# Mutating a nanobody against tRNA1Val (adenine37-N6)-methyltransferase

The target is tRNA1Val (adenine37-N6)-methyltransferase from Hydrotalea.

Target sequence: MKVCTDACLFGAILANYLQKQKLNSLADIGTGTGLLSLMVAQKNKCLIDAYEIDENAALQAEQNFNRSPWHAQLRLIKGNIKTLHINKSYDWIICNPPFYENSLKSNNQHKNIAMHSQELLLEDVLNICNKCLNEQGKFAVLLPYFRSTAFISMAHQKKFFLEYKMDVKPSPKHHFFRAICIFSKQPTPLLADDTLTIREVNNNYTLPFTELLKDYYLFL

Starting nanobody, numbered sequentially along the chain: EVQLLESGGGLVQPGGSLRLSCAASGRTSSIKATGWFRQAPGKGREFVATIEHRRDTTYYGDSVKGRFTISRDNSKNTAYLQMNSLRAEDTAVYYCAAALLVLGGNTEPDDYTYWGQGTQVTVSS

Folding the sequences together gives this model.
Amino acid sequence: MKVCTDACLFGAILANYLQKQKLNSLADIGTGTGLLSLMVAQKNKCLIDAYEIDENAALQAEQNFNRSPWHAQLRLIKGNIKTLHINKSYDWIICNPPFYENSLKSNNQHKNIAMHSQELLLEDVLNICNKCLNEQGKFAVLLPYFRSTAFISMAHQKKFFLEYKMDVKPSPKHHFFRAICIFSKQPTPLLADDTLTIREVNNNYTLPFTELLKDYYLFL
Amino acid sequence: EVQLLESGGGLVQPGGSLRLSCAASGRTSSIKATGWFRQAPGKGREFVATIEHRRDTTYYGDSVKGRFTISRDNSKNTAYLQMNSLRAEDTAVYYCAAALLVLGGNTEPDDYTYWGQGTQVTVSS
């Protein structure tokens, strides 16, 4: 199972954030091999429905869930959440949406292609959240940093209110490359706004990163 | 690692003021929030105040709101707790704490990784 540092970071942030929340149910949209769901289940007792459209990833996620100590909390649902008939509302939705990494970097062509594919996919996430979240519900998303301002604006237009933002950079010499955003369906001010650097100049992990991930080294 | 050293505690009359300091040393650039907690005899640690380092956003416990002010001087790696209108029930050992992560408010002791030794504040006639 390939494990990405930014996905692990997102999962660890979520698992800790959720410990301060009251929730019974959570949906993981596009779970992949189940990483986020497993990390959340390790620290939280909520019931998790993990949605995945890709057959191979879904099979792997189900195997990972069944082998985990938290299998009773985890259910894989194969299929496209956009077309599935869902009679269920969730307290929380989490999503690490895919993005295109190999697009050409021309100014106009890159912006046009990336905007169209990201806006369509990201608007789909917002539409799913609007349909499937409870009235007091919240959702979290991991984004490329350069998309975060536009997504936050789009979410506010759809009456989702930003309550938490964490901007992530690989090292002090790098630009921010990821943003973790948490939104509420209820109006809220921004409750917390933080940054995290993964590695120091000497390439060792920073104290904040190691403190955050200390309980998850068995997966890494 | 991070080390925290509190100072400024002491004896003060009701209605008086004190200013506590928390000097940080070591890997201070890792600190994301500084908090103050207090513990009276026979009680658990009570949240007093926190300041988030990115934007100096502050939060206060209900029992001290309006009377206490947390601030920081980044150039000195020092946080301060200005305590005004002190009351007998403010008597406690005051602890400074540093958090490596901000998840909204940081009002619980478990949100904090590093702790000072504490400084006694006594409010007595």

All structures and binding effects described here come from computation, and none has been measured.

## Y114W

Y114W is predicted to weaken binding sharply. Tyr114, in the nanobody's CDR3, only grazes Leu207 on a target helix. With tryptophan in its place, the model finds no reliable way to seat the binder. The larger ring may not fit here, but without a trustworthy structure the cause remains open. The starting design stays as the baseline.

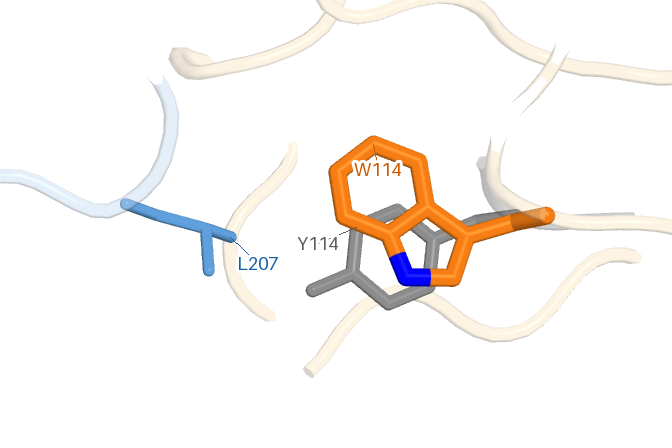
Y114W near target Leu207, with the old side chain in gray, the new one in orange and target residues in blue. Each close-up shows one of several predicted models, with close polar atoms joined by dashes; some don't hold up in repeat predictions, and the text doesn't count them.

## K32S and G105L

When K32S and G105L are introduced into the baseline, predicted binding improves. In CDR1, Lys32 lies against target Asp194 and hydrogen-bonds to the backbone of target Thr195, whereas the short Ser32 hydrogen-bonds to Asp194 itself. CDR3 position 105 makes no lasting contact as either glycine or leucine. Nearby, binder Leu101 loses target Ile13, and binder Leu103 loses target Tyr17 and Tyr164.

The serine's hydrogen bond is a plausible source of the gain, but the two mutations cannot be separated. Both enter the baseline.

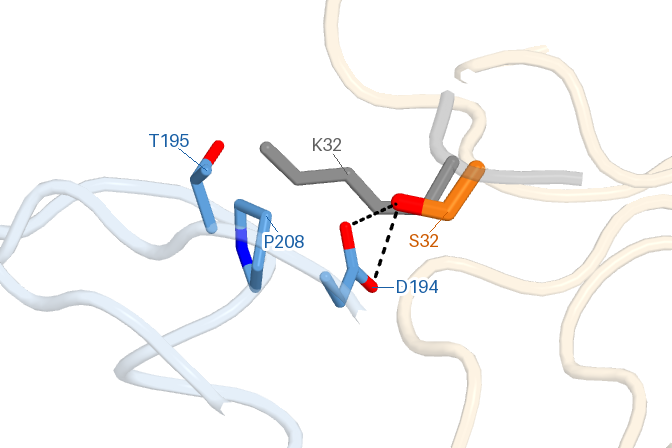
K32S with target Asp194, Thr195 and Pro208.

## L100F

Judged against the baseline, L100F confers greatly diminished binding in the model. Leucine and phenylalanine at this CDR3 position both rest on the target's helical residues Leu207, Pro208 and Glu211. However, binder Val102 loses its backbone hydrogen bond to target Tyr164 and its packing on Asp194, while binder Leu103 moves against Tyr164. The bulkier ring probably displaces the rest of the loop, so Leu100 stays.

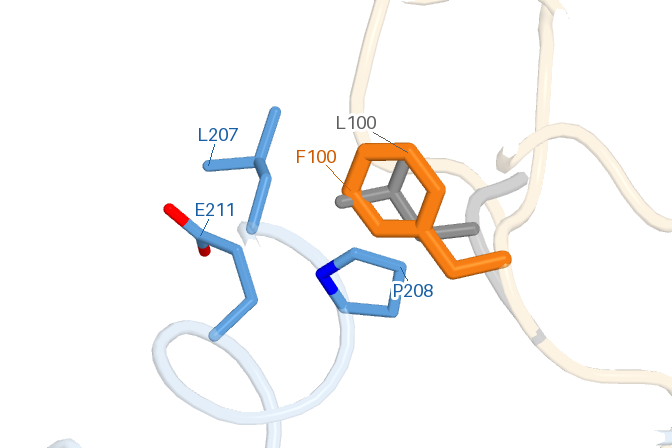
L100F with target Leu207, Pro208 and Glu211.

## S32D

S32D likely makes the nanobody a looser binder than the baseline. The serine that hydrogen-bonds to target Asp194 gives way to a carboxylate, putting two negative charges close together. Binder Arg55 also loses its salt bridge to target Asp193, and binder Val102 its backbone bond to Tyr164. Repulsion from this acidic strand is the simplest explanation, and Ser32 is kept.

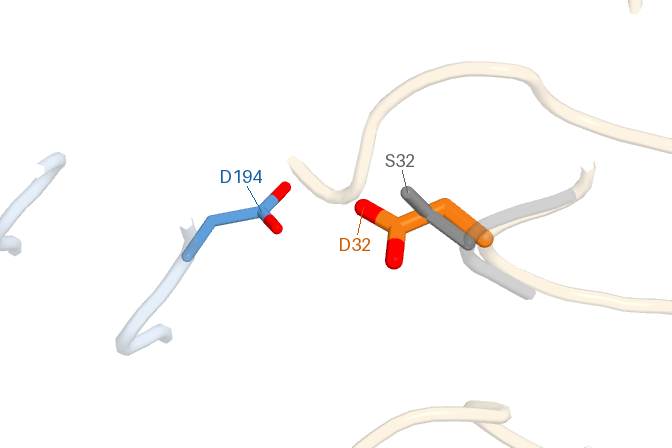
S32D with target Asp194.

## L103G

The predicted effect of L103G on binding is strongly detrimental. In the baseline, Leu103 of CDR3 packs against Ile13 on a target helix. Glycine has no side chain to fill that space and merely brushes target Tyr17, Lys20 and Tyr164. Binder Ser32 also loses its bond to Asp194. Lost hydrophobic packing and a more flexible loop could both contribute, and the mutant is dropped.

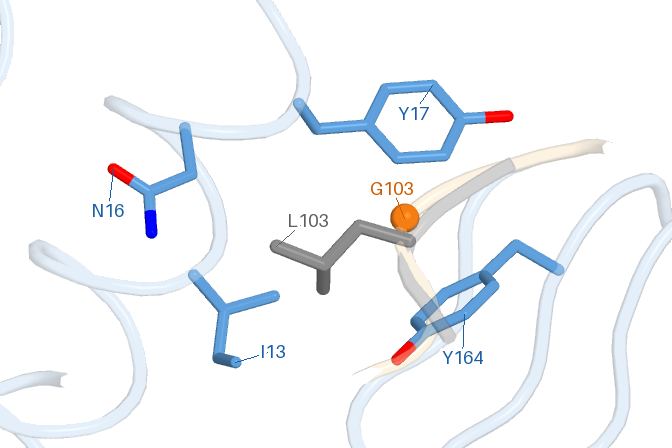
L103G with target Ile13, Asn16, Tyr17 and Tyr164.

## S30R

What S30R produces, by prediction, is essentially unaltered binding. Ser30 in CDR1 sits against target Leu207 and Pro208, while Arg30 reaches Glu200 in a target loop and forms a salt bridge. At the same time, binder Arg27 loses its own bridge to that glutamate. One arginine seems simply to replace the other, and the baseline keeps Ser30.

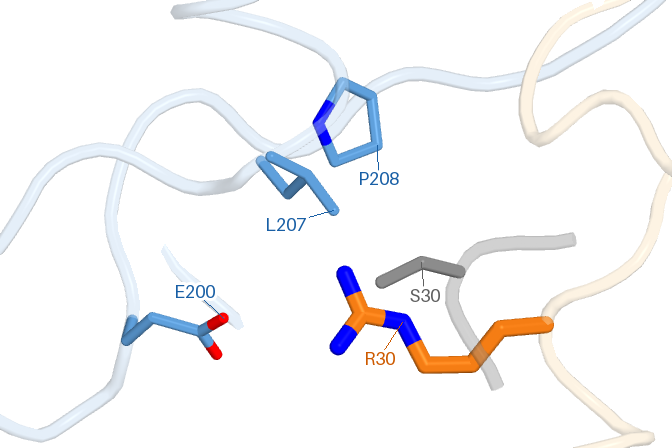
S30R with target Glu200, Leu207 and Pro208.

## R54K and V102S

Together, R54K and V102S are predicted to weaken binding. In CDR2, Arg54 makes only glancing contact with target residues 193 to 195, and the lysine gains a salt bridge to Asp193. In CDR3, Val102 packs on target Asp194 and makes backbone hydrogen bonds to both Asp194 and Tyr164; serine retains only the bond to Asp194.

The losses at position 102 may outweigh the new bridge, although this mutant cannot apportion the effect. Neither mutation is kept.

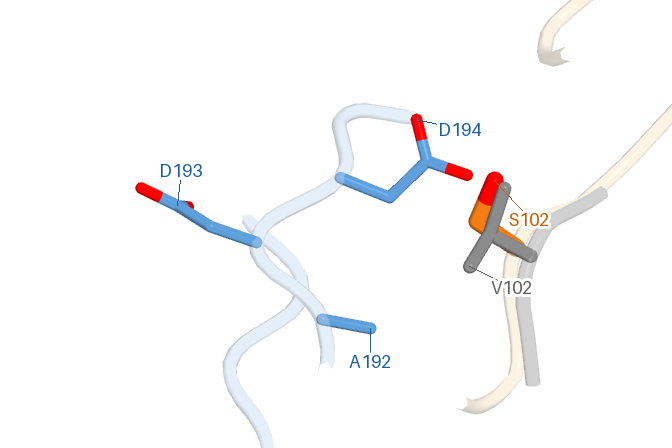
V102S with target Ala192, Asp193 and Asp194.

## L101F and E108R

When L101F and E108R are introduced into the baseline, modelled binding holds roughly steady. Leu101 in CDR3 packs on target Leu196 and Leu212, and the phenylalanine shifts to Glu211 and Leu212. Glu108, also in CDR3, has no persistent partner, while Arg108 lies against target Lys20, bringing like charges together. The mutations may each matter little, or their effects may cancel. The baseline is unchanged.

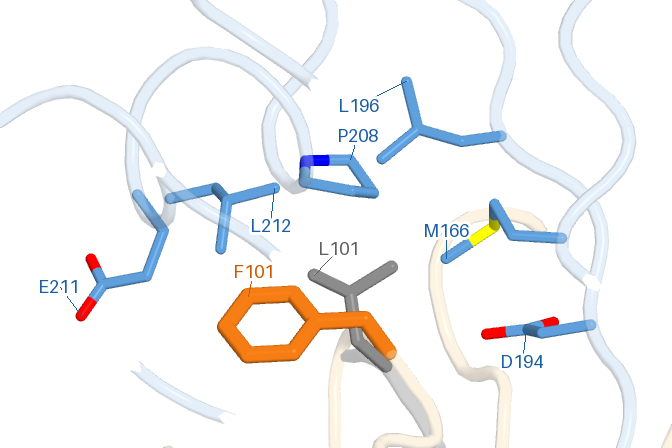
L101F with target residues including Leu196, Glu211 and Leu212.

## L103T

Judged against the baseline, L103T confers diminished predicted binding. Threonine gives up the leucine's packing on target Ile13 and instead hydrogen-bonds to Lys20 through both backbone and side chain. The penalty is milder than with glycine, but polar bonds to a flexible lysine apparently cannot replace a larger hydrophobic side chain. Leu103 remains.

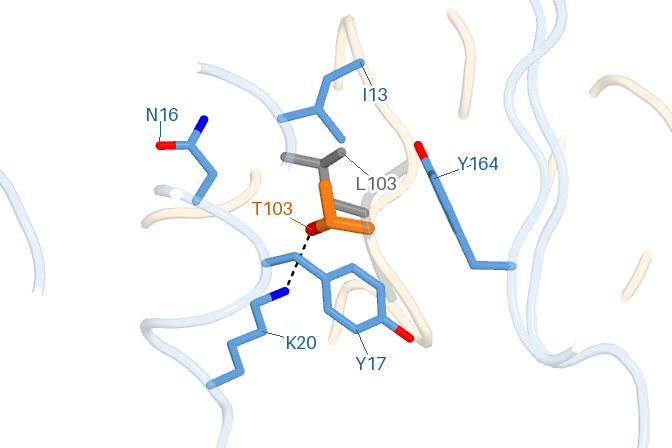
L103T with target Ile13, Asn16, Tyr17, Lys20 and Tyr164.

## R27F and L101F

R27F with L101F likely makes the nanobody a looser binder. Arg27 in CDR1 forms a salt bridge with target Glu200 and packs on Leu207, and Phe27 keeps neither contact. Phe101 again trades target Leu196 for Glu211. Binder Ser30 loses Leu207, although binder Arg54 gains contacts with target Asp167, Asp193 and Asp194.

Since L101F was tolerated alongside E108R, suspicion falls on the loss of Arg27, but neither mutation is tested alone. Both are discarded.

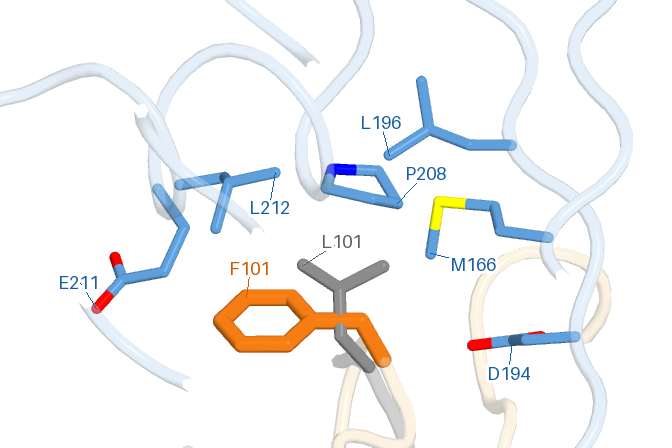
L101F, in the mutant that also carries R27F, with target residues including Leu196, Glu211 and Leu212.

## N106Q

The computed effect of N106Q on binding is about neutral. Asn106 in CDR3 just skims target Lys20, and the longer glutamine finds no stable partner. Lengthening an amide at the fringe of the interface appears to matter little, so the baseline keeps Asn106.

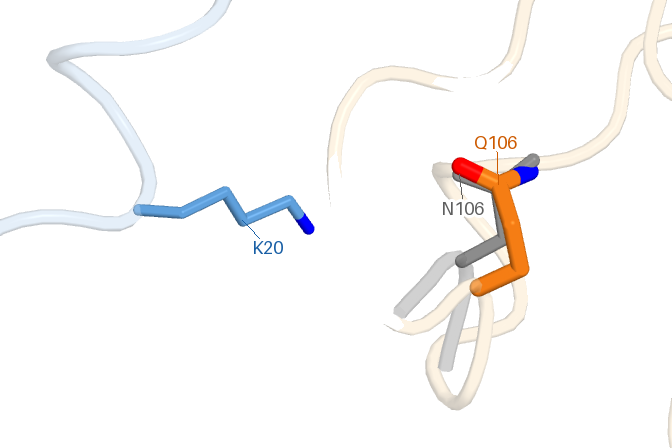
N106Q near target Lys20.

## E52S

What E52S produces in the model is tighter binding. Neither glutamate nor serine at this CDR2 position makes a sustained contact with the target. Nearby binder Arg54, however, gains a salt bridge to target Asp167 and a hydrogen bond to the backbone of Asp194.

Removing a negative charge may ease the approach to this acidic surface or free the arginine. The same Arg54 contacts appear in the R27F and L101F mutant, so they do not guarantee a gain. E52S joins the baseline.

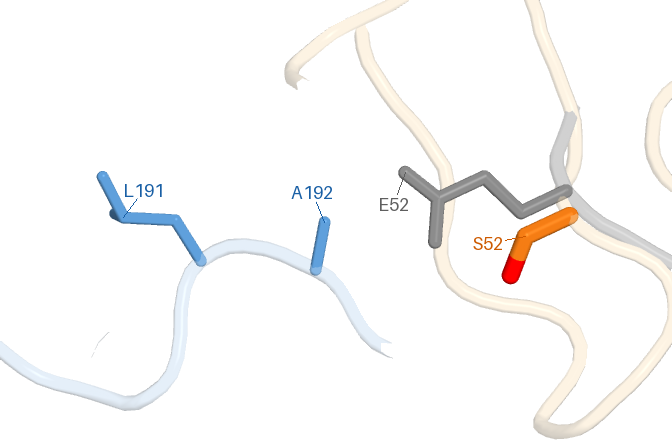
E52S near target Leu191 and Ala192.

## H53V

H53V is predicted to improve binding. Neither histidine nor valine at this CDR2 position engages the target, and the one new contact is between binder Glu108 and target Lys20. The contacts do not really explain the gain, though the branched valine might favor a useful loop shape. H53V is carried forward.

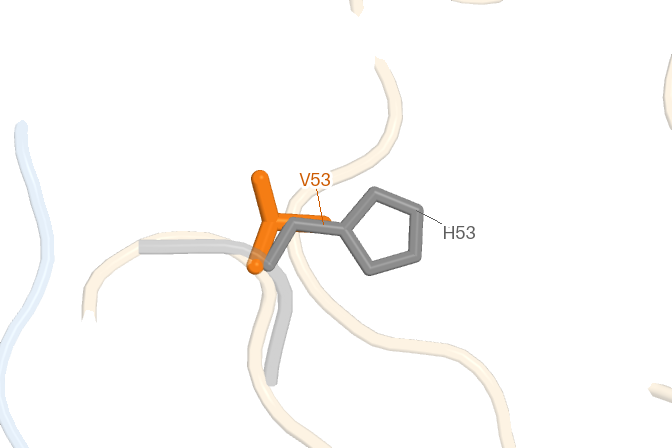
H53V, with no target residue close enough to be drawn.

## V102G

When V102G is introduced into the baseline, predicted binding declines steeply. Glycine preserves both backbone hydrogen bonds, to target Tyr164 and Asp194, but loses the valine's packing on Asp194. Binder Leu101 also loses target Pro208, and binder Glu108 loses Lys20. The backbone bonds alone appear insufficient: valine probably fills space and stiffens the loop in a way that neither glycine nor serine can. Val102 stays.

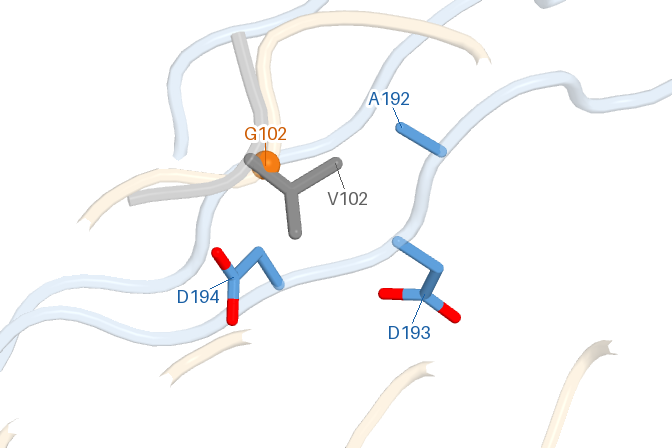
V102G with target Ala192, Asp193 and Asp194.

## R54K

Judged against the baseline, R54K confers no appreciable change in predicted binding. Arg54 now forms salt bridges with target Asp167 and Asp193, packs on Asp194 and Thr195, and hydrogen-bonds to the Asp194 backbone. Lysine loses that hydrogen bond but keeps both bridges and the packing, suggesting that either positive side chain serves.

This points to V102S as the likelier liability in the earlier double mutant, although the baseline has since changed. Arg54 is retained.

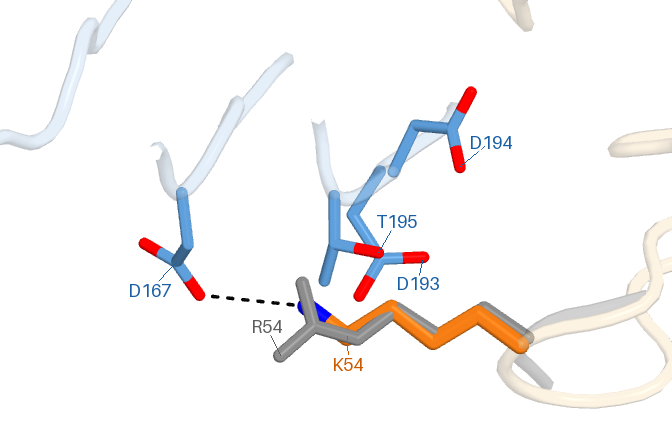
R54K with target Asp167, Asp193, Asp194 and Thr195.

## The resulting design

The best design carries K32S, E52S, H53V and G105L. Its interface is modelled with confidence, and it is predicted to bind far better than the starting nanobody.

Final sequence: EVQLLESGGGLVQPGGSLRLSCAASGRTSSISATGWFRQAPGKGREFVATISVRRDTTYYGDSVKGRFTISRDNSKNTAYLQMNSLRAEDTAVYYCAAALLVLGLNTEPDDYTYWGQGTQVTVSS

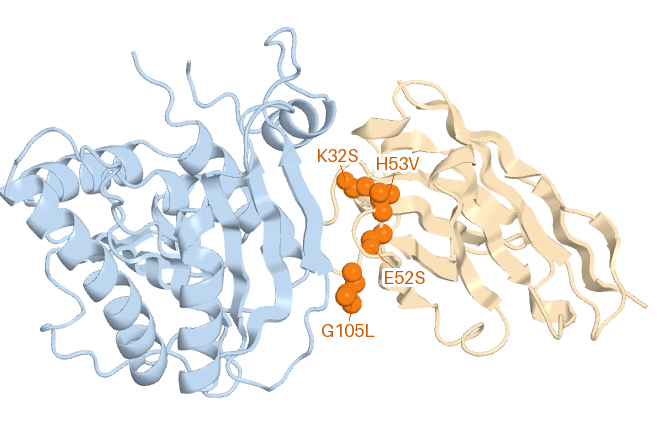
The final complex, with the target in pale blue, the binder in pale orange and the side chains that differ from the start as orange spheres.

## What the predictions favor for this target

The predictions favor a CDR3 with aliphatic side chains of the right size. Binder Leu100 rests on target Leu207, Pro208 and Glu211, and Leu103 on Ile13 and Asn16. Between them, Leu101 meets target Pro208 and Leu212, while Val102 combines packing with backbone bonds to Tyr164 and Asp194. Avoid phenylalanine at binder position 100, tryptophan at 114, and small or polar replacements at 102 and 103.

Facing the target's acidic Asp167, Asp193 and Asp194, the predictions favor positive or neutral side chains: arginine or lysine at binder position 54, the existing Arg55, and serine at 32 and 52. Avoid aspartate at 32 and glutamate at 52. An arginine in CDR1 that reaches target Glu200 also seems worth keeping. The binder's Tyr59 bond to the Leu191 backbone and its Asp111 bridge to Lys20 are present in both the starting and final designs, but their importance is untested.

Finally, positions without direct contacts deserve attention: Ser52 and Val53 each improve predicted binding without holding on to the target themselves.